Side-chain changes in a minibinder against a CdvA-like coiled-coil protein

The surface this binder covers is mostly helical, a stretch of aliphatic and aromatic side chains bordered by charged ones, with a short N-terminal loop at one edge. It belongs to a CdvA-like coiled-coil domain-containing protein from a Candidatus Bathyarchaeota archaeon, and the sequence shown may be a single domain.

Target sequence: MTGHLWIKDFERLVESIKISNKRIQILTELVKFKRISQTTFEYLRRSYESEARNLEEGRKRLLEMLKTYFDEINQQIKSLEERIVSIETRYAIEEIDEESYKKQIEALQIVLQELIKELESVKESIAVLESSKVETQIIMEGQIISGEGREESKTIE

Starting binder, 80 residues: MSYIERIRELINEILEAVLEAVEEEDDEALYYYSDKLEDIIEYLESKADDDGDDLDIEVQIVIDDANRVLAIIEEVQEEQ

Computed backbone of the complex, before any changes:
């Protein structure tokens, strides 16, 4: 692996999102089954939702930056392919000799292979971010104790 | 235009100039652009707020792109 500098922070973000979603799931279950008080739930809910919103902002920001980078690489590939066609044409109509042709085309193929490799790598990272949904809102309908206690939590009683 | 966006454009322009230098068989230009990329990387690394791993991710992406183009130039030079 060529070692993208940003890959460590990318992986950390994705993992943080997974942990955040799991923390929200656990908090929801604990209050649902009366393992914690409503007061404790409300206190922690604010903190967890705030963290989740920060993660969603980070996800959106990184996704936008990577999509811009992807577009830039794609434009570079198009420009390079046009240059390759030009060189092939010039050789075919004998405007350049075989020695110049080989030198030029070999160099451009090196660049093309590296651009294609990078494009696919960025595309994979974009797909991961697009699939990394952040839970930013805790919904407790149907199992919430609305302050009056046992009557509203009938499934346990 | 943000500062980091200007550097990204500069890196793209350098790559285009490298491709032109290949077509013109201008080996001296390849060294010039390698030096330019090294200067860009050094400058960006000097903007670290904390430890090296804590650079803003946008800056990390641009440094990585500059290093990629630098590696491309070095590989092209080895084939000549």
């Amino acid at each position: 692996m060529t070692g993208h500098l940003w890959i460590k922070d990318f992986e950390r973000l994705v993992e943080s999102i997974k942990i955040s979603n799991k923390r929200i799931q656990i908090l929801t279950e604990l209050v649902k089954f009366k393992r914690i008080s409503q007061t404790t739930f409300e206190y922690l809910r604010r903190s967890y939702e705030s963290e989740a919103r920060n993660l969603e902002e980070g996800r959106k920001r990184l996704l936008e930056m990577l999509k811009t980078y992807f577009d830039e690489i794609n434009q570079q590939i198009k420009s390079l392919e046009e240059r390759i066609v030009s060189i092939e044409t010039r050789y075919a109509i004998e405007e350049i000799d075989e020695e110049s042709y080989k030198k030029q085309i070999e160099a451009l193929q090196i660049v093309l292979q590296e651009l294609i490799k990078e494009l696919e790598s960025v595309k994979e990272s974009i797909a991961v971010l697009e699939s990394s949904k952040v839970e930013t809102q805790i919904i407790m309908e149907g199992q919430i104790i609305s302050g009056e206690g046992r009557e509203e939590s009938k499934t346990i009683e | 235009m943000s500062y980091i966006e200007r550097i990204r454009e500069l890196i793209n322009e350098i790559l285009e100039a490298v491709l032109e230098a290949v077509e013109e068989e201008d080996d001296e230009a390849l060294y010039y652009y390698s030096d330019k990329l090294e200067d860009i990387i050094e400058y960006l690394e000097s903007k670290a707020d904390d430890d090296g791993d804590d650079l803003d991710i946008e800056v990390q992406i641009v440094i990585d792109d500059a290093n990629r183009v630098l590696a491309i130039i070095e590989e092209v030079q080895e084939e000549q």

The binder meets the target mainly through helices 1 and 3. Each step changes the running best, which at first is the starting binder. However plausible, all structures and binding outcomes here are computed, not measured.

1. The E20F and E58Y variant, set against the running best, is predicted to bind about equally well. In binder helix 3, Tyr58 trades a salt bridge with target Arg61 for packing against Arg61 and Leu62, perhaps an even exchange. Position 20 in helix 1 only grazes target Arg83 with either side chain. Neither change is kept.

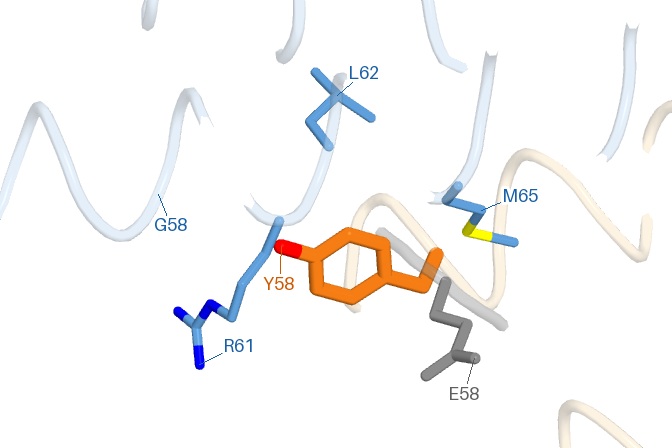
E58Y, with the old side chain in gray, the new one in orange, and target Arg61, Leu62 and Met65 in blue. Only one of the repeated predictions is pictured each time, with dashes for its possible hydrogen bonds; only those that persist from model to model count as bonds in the text.

2. Under L19F, D65Y, V76K and E79F, the interface is expected to become neither stronger nor weaker. In binder helix 1, Phe19 extends the leucine's packing to target Gln76 and Leu115. In helix 3, Tyr65 still rests on target Tyr69 but loses the hydrogen bond, Lys76 scarcely reaches target Ala107, and Phe79 leaves target Ile110. Gains and losses may cancel, and the running best stands.

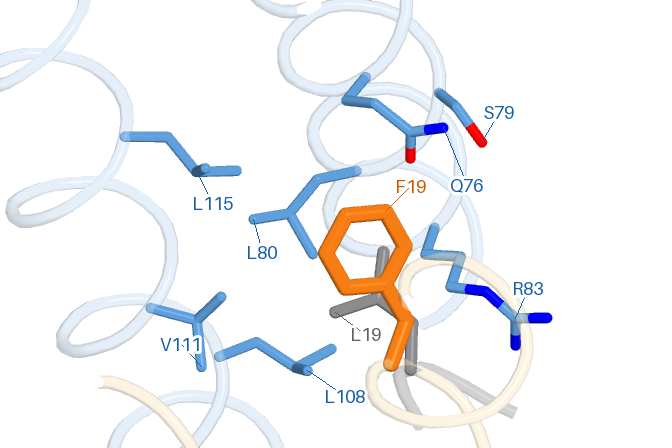
L19F among target Gln76, Leu80, Arg83, Val111 and Leu115.

3. Computationally, the binder carrying D64T and V76E binds far less favorably than the running best. The variant cannot be placed reliably, so only the old helix 3 contacts offer clues. Binder Asp64 hydrogen-bonds to the backbone of target Leu5, and binder Val76 lies against target Ala107. Threonine may miss that bond, or glutamate may bring charge onto a nonpolar patch. Both are dropped.

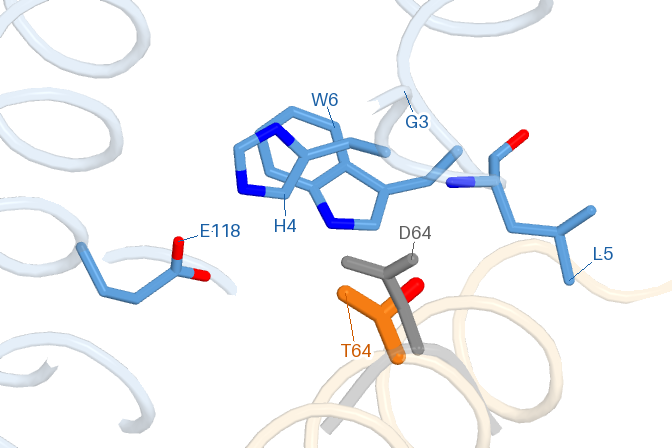
D64T laid onto the earlier pose, beside target His4, Leu5 and Trp6.

4. With E25D, predicted binding suffers greatly. In the loop after binder helix 1, Glu25 hydrogen-bonds to target Ser100, whereas the shorter Asp25 pairs with target Lys103. Farther away, binder Glu16 loses its hydrogen bond to target Ser79, and binder Glu58 its salt bridge to target Arg61. The charge is unchanged, so reach probably matters here. Glu25 stays.

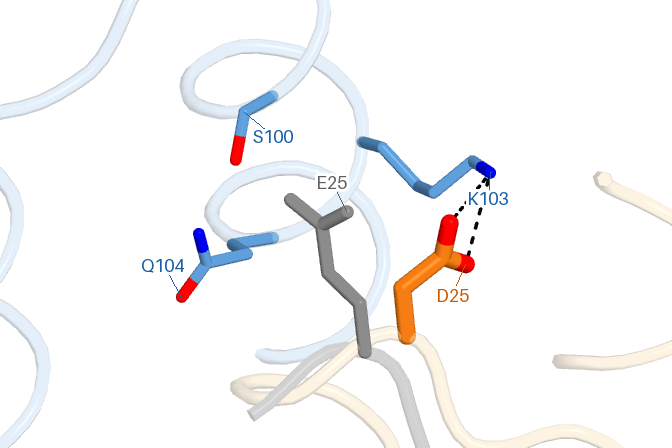
E25D near target Ser100, Lys103 and Gln104.

5. The E23P and E25I variant is predicted to be a far weaker binder than the running best. No trustworthy pose emerges. Proline removes binder Glu23's salt bridge with target Arg83 and may distort the end of helix 1, while the Ile25 side chain cannot hydrogen-bond to target Ser100. Either could be responsible, and neither is kept.

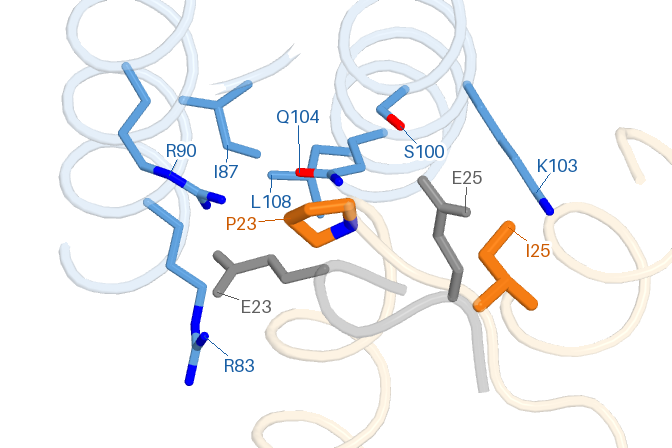
E23P and E25I laid onto the earlier pose, with target Arg83, Ile87, Ser100 and Gln104.

6. Under Q60K, the modelled interface becomes stronger. In binder helix 3, Gln60 hydrogen-bonds to target Asp9 and leans on Trp6. Lys60 makes a salt bridge to that aspartate, keeps the tryptophan contact and also reaches target Leu5. Lysine seems to suit the spot because its charged tip meets the acid while its carbon chain covers nonpolar neighbors. Q60K is carried forward.

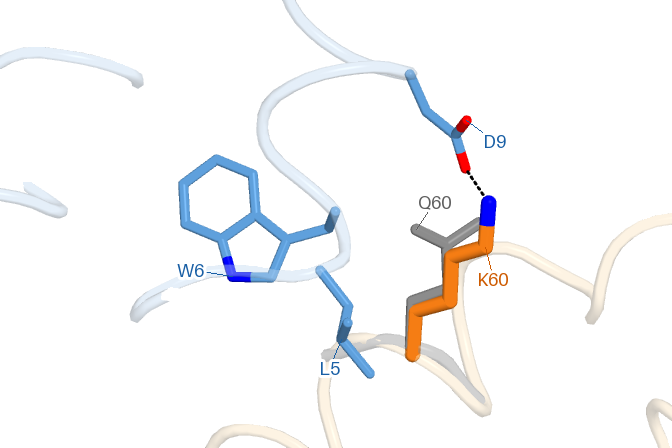
Q60K beside target Leu5, Trp6 and Asp9.

7. Computationally, the binder carrying N12R and D64V compares very unfavorably with the running best. In binder helix 1, Asn12's hydrogen bond to target Gln76 gives way to an arginine that only brushes Glu72 and Gln76. Binder Val64 still sits against the target's N-terminal segment but loses the hydrogen bonds to Leu5 and Trp6. Together with step 3, this suggests that Asp64 matters, though neither step isolates it. The running best stands.

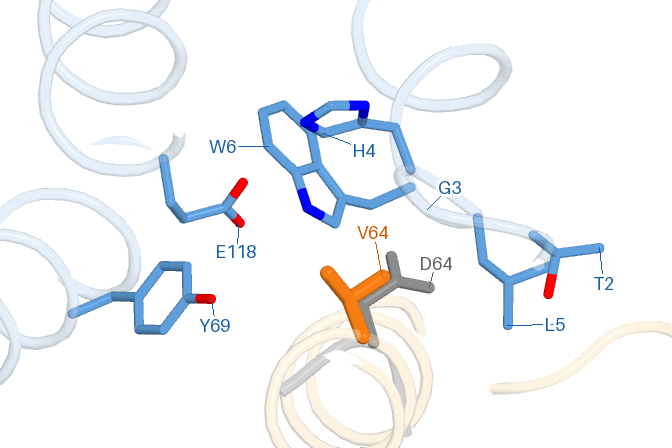
D64V beside target Gly3, His4, Leu5 and Trp6.

8. With E20D and E75L, predicted binding improves. Binder Asp20 retains the salt bridge to target Arg83 that Glu20 makes in the running best. In helix 3, Leu75 removes a negative charge from beside target Glu114 and covers target Ala107 as well as Ile110. Less repulsion and better nonpolar packing are plausible reasons, although the changes are not tested separately. Both are carried forward.

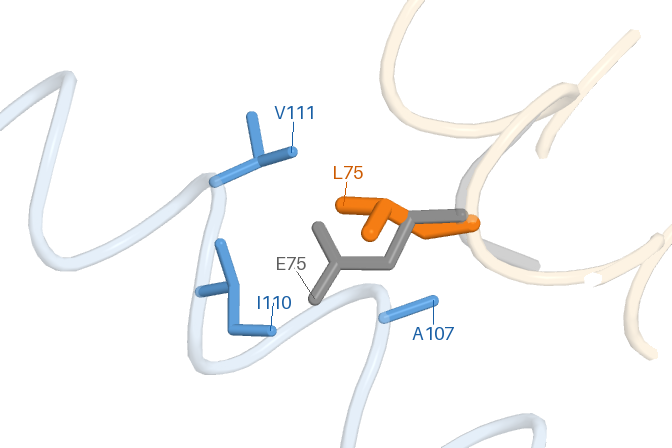
E75L, with the old binder laid onto the new pose, near target Ala107, Ile110 and Val111.

9. The R8E and R68Q variant, set against the running best, is a far weaker binder in the prediction. Its placement is uncertain. Beforehand, binder Arg8 in helix 1 pairs with target Glu72, and binder Arg68 in helix 3 hydrogen-bonds to target Tyr69 and lies along Leu115. Glu8 would probably repel its former partner, and Gln68 offers less reach and no charge. Both are discarded.

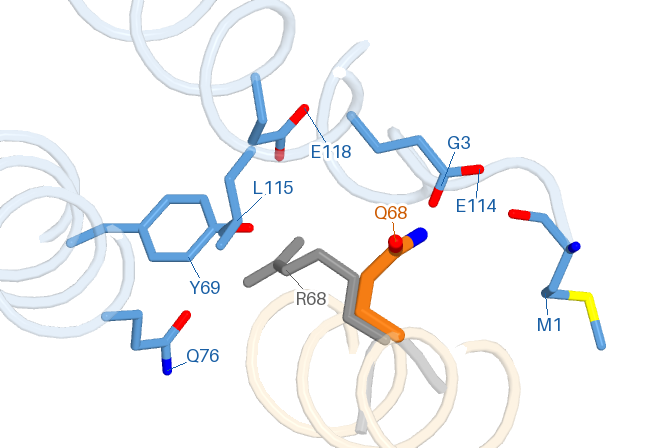
R68Q laid onto the earlier pose, among target Tyr69, Glu114, Leu115 and Glu118.

10. Under N12R, E24D, I61M and D65L, the interface is expected to become stronger. In binder helix 3, the flexible Met61 adds target Met65 and Leu66 to its packing against Trp6 and Tyr69. Binder Leu65 replaces an acid close to target Glu72 and settles against that residue and Tyr69. Binder Arg12 takes over the Glu72 salt bridge from binder Arg8, while position 24 in helix 1 makes no lasting contact either way. N12R also appears in step 7, so its effect may depend on its neighbors, or the loss there may come from D64V. All four changes are carried forward, with no single one credited.

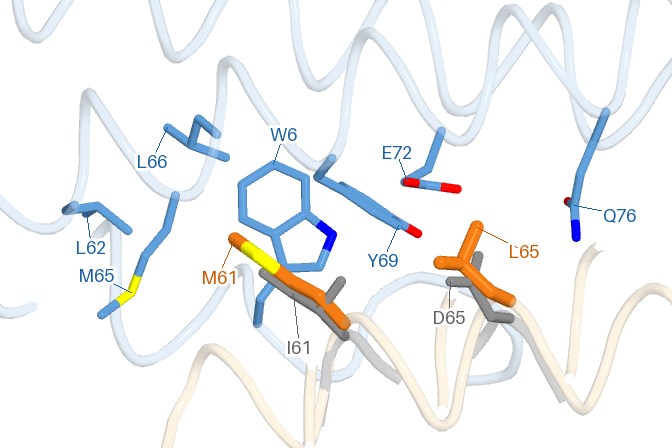
I61M and D65L against target Trp6, Met65, Leu66, Tyr69 and Glu72.

11. Computationally, the binder carrying E45K and R68K binds less favorably than the running best. Position 45 in binder helix 2 has no stable target contact before or after. Binder Lys68 pairs with target Glu114, giving up the arginine's hydrogen bond to Tyr69, packing on Leu115 and salt bridge with Glu118. That exchange looks the likelier cause, and neither change is kept.

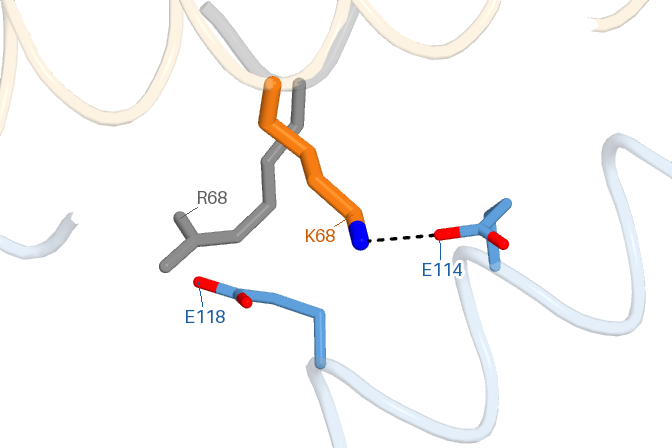
R68K, with the old binder laid onto the new pose, beside target Glu114 and Glu118.

12. With E45K and A71K, predicted binding is essentially unaffected. Binder Lys45 again finds no partner. In helix 3, Ala71 hardly meets target Val111, whereas Lys71 lies against it and forms a salt bridge with target Glu114. The added contacts do not explain the flat result. The running best stands.

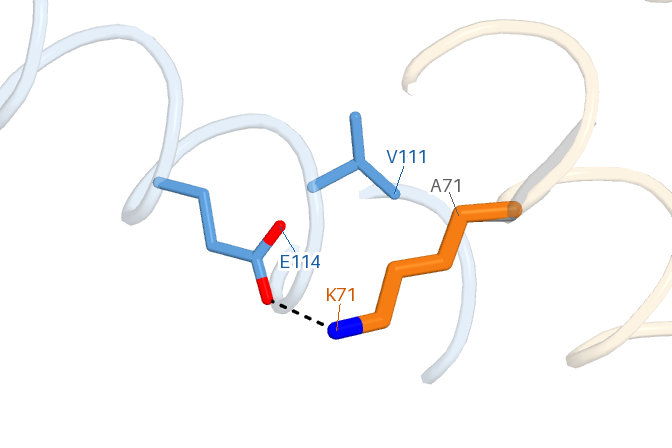
A71K next to target Val111 and Glu114.

13. The D20E and E25Q variant is predicted to be about equivalent to the running best. Binder Gln25 preserves the hydrogen bond to target Ser100, which fits the idea from step 4 that length matters more than charge there. Binder Glu20 loses the salt bridge with target Arg83 at no evident cost, hinting that Leu75 is the larger contributor in step 8. Neither change is adopted.

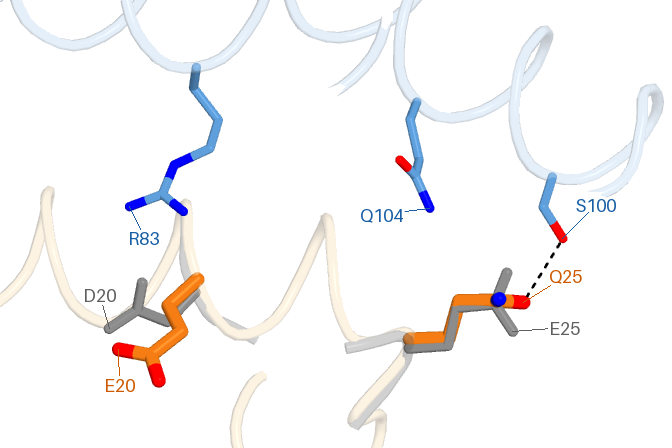
E25Q and D20E with target Arg83, Ser100 and Gln104.

14. Under E23Q, D56P, I57K and E79K, the modelled interface becomes much weaker. Neutral Gln23 on the binder hydrogen-bonds to target Arg83 but forfeits the salt bridges with Arg83 and Arg90. In helix 3, Lys57 pairs with target Asp9 but abandons the isoleucine's packing against Trp6 and Leu62. Binder Lys79 picks up target Ile110, and loop residue Pro56 has no steady partner. The losses at positions 23 and 57 are both plausible causes, and the set is dropped.

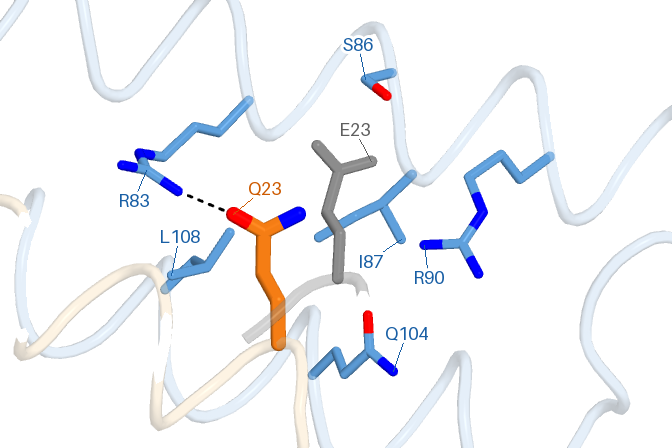
E23Q facing target Arg83, Ser86, Ile87 and Arg90.

15. Computationally, the binder carrying R68K alone binds less favorably than the running best. As in step 11, binder Lys68 turns to target Glu114 and leaves Tyr69, Leu115 and Glu118, and here the pose shifts. This change is therefore enough to cause a predicted loss, probably because lysine cannot span the tyrosine and glutamate as arginine's broad guanidinium group does. Arg68 stays.

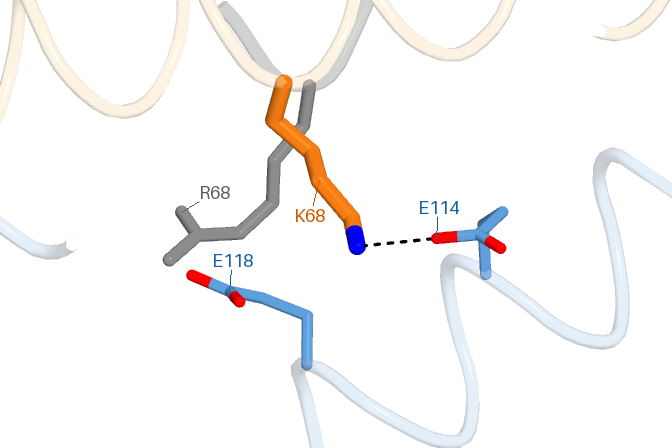
R68K near target Glu114 and Glu118, with the old binder laid onto the new pose.

16. With E16Q, predicted binding is about unchanged. In binder helix 1, Gln16 keeps the hydrogen bond to target Ser79 and replaces the salt bridge to target Arg83 with a hydrogen bond. The charge may be dispensable because binder Asp20 and Glu23 already pair with that arginine. The change is not kept.

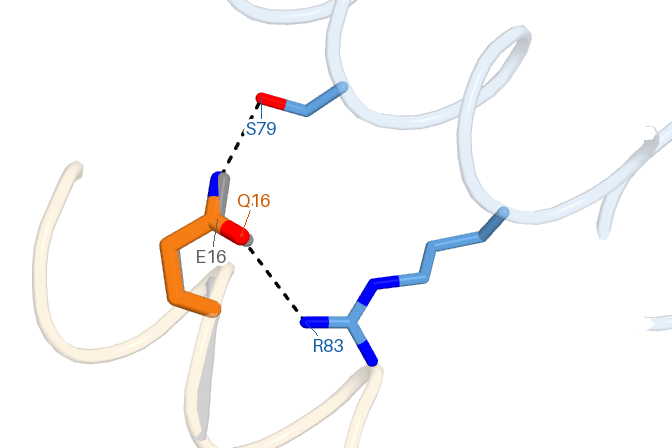
E16Q beside target Ser79 and Arg83.

The overall best is the design from step 10, carrying N12R, E20D, E24D, Q60K, I61M, D65L and E75L. It is predicted to bind far better than the start, with a confidently modelled interface.

Final sequence: MSYIERIRELIREILEAVLDAVEDEDDEALYYYSDKLEDIIEYLESKADDDGDDLDIEVKMVIDLANRVLAIIELVQEEQ

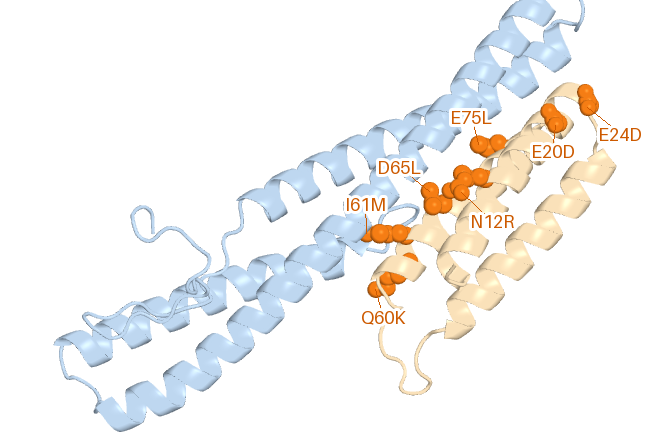
The whole final complex, with the target in pale blue, the binder in pale orange and the side chains that differ from the start as orange spheres.

Along binder helix 1, the predictions favor arginines at positions 8 and 12 beside target Glu72, nonpolar side chains at 15 and 19 over target Leu80, and glutamate at 23 between target Arg83 and Arg90. Binder position 25 appears to need a polar side chain long enough to reach target Ser100, while 16 and 20 are more tolerant.

Along binder helix 3, they favor lysine at 60 for target Asp9, aspartate at 64 for the target's N-terminal backbone, and arginine at 68 for target Tyr69 and Glu118. Nonpolar side chains suit binder positions 57, 61 and 65, around target Trp6, Met65 and Tyr69, and position 75, over target Ala107 and Ile110.

The clearest changes to avoid are E25D and R68K, each predicted to weaken binding by itself. Grouped changes also argue, less firmly, against replacing binder Glu23, Ile57 or Asp64, and against placing acids beside target Glu72, Ala107 or Glu114. A new salt bridge is no guarantee of better predicted binding, especially when it displaces existing hydrogen bonds or packing.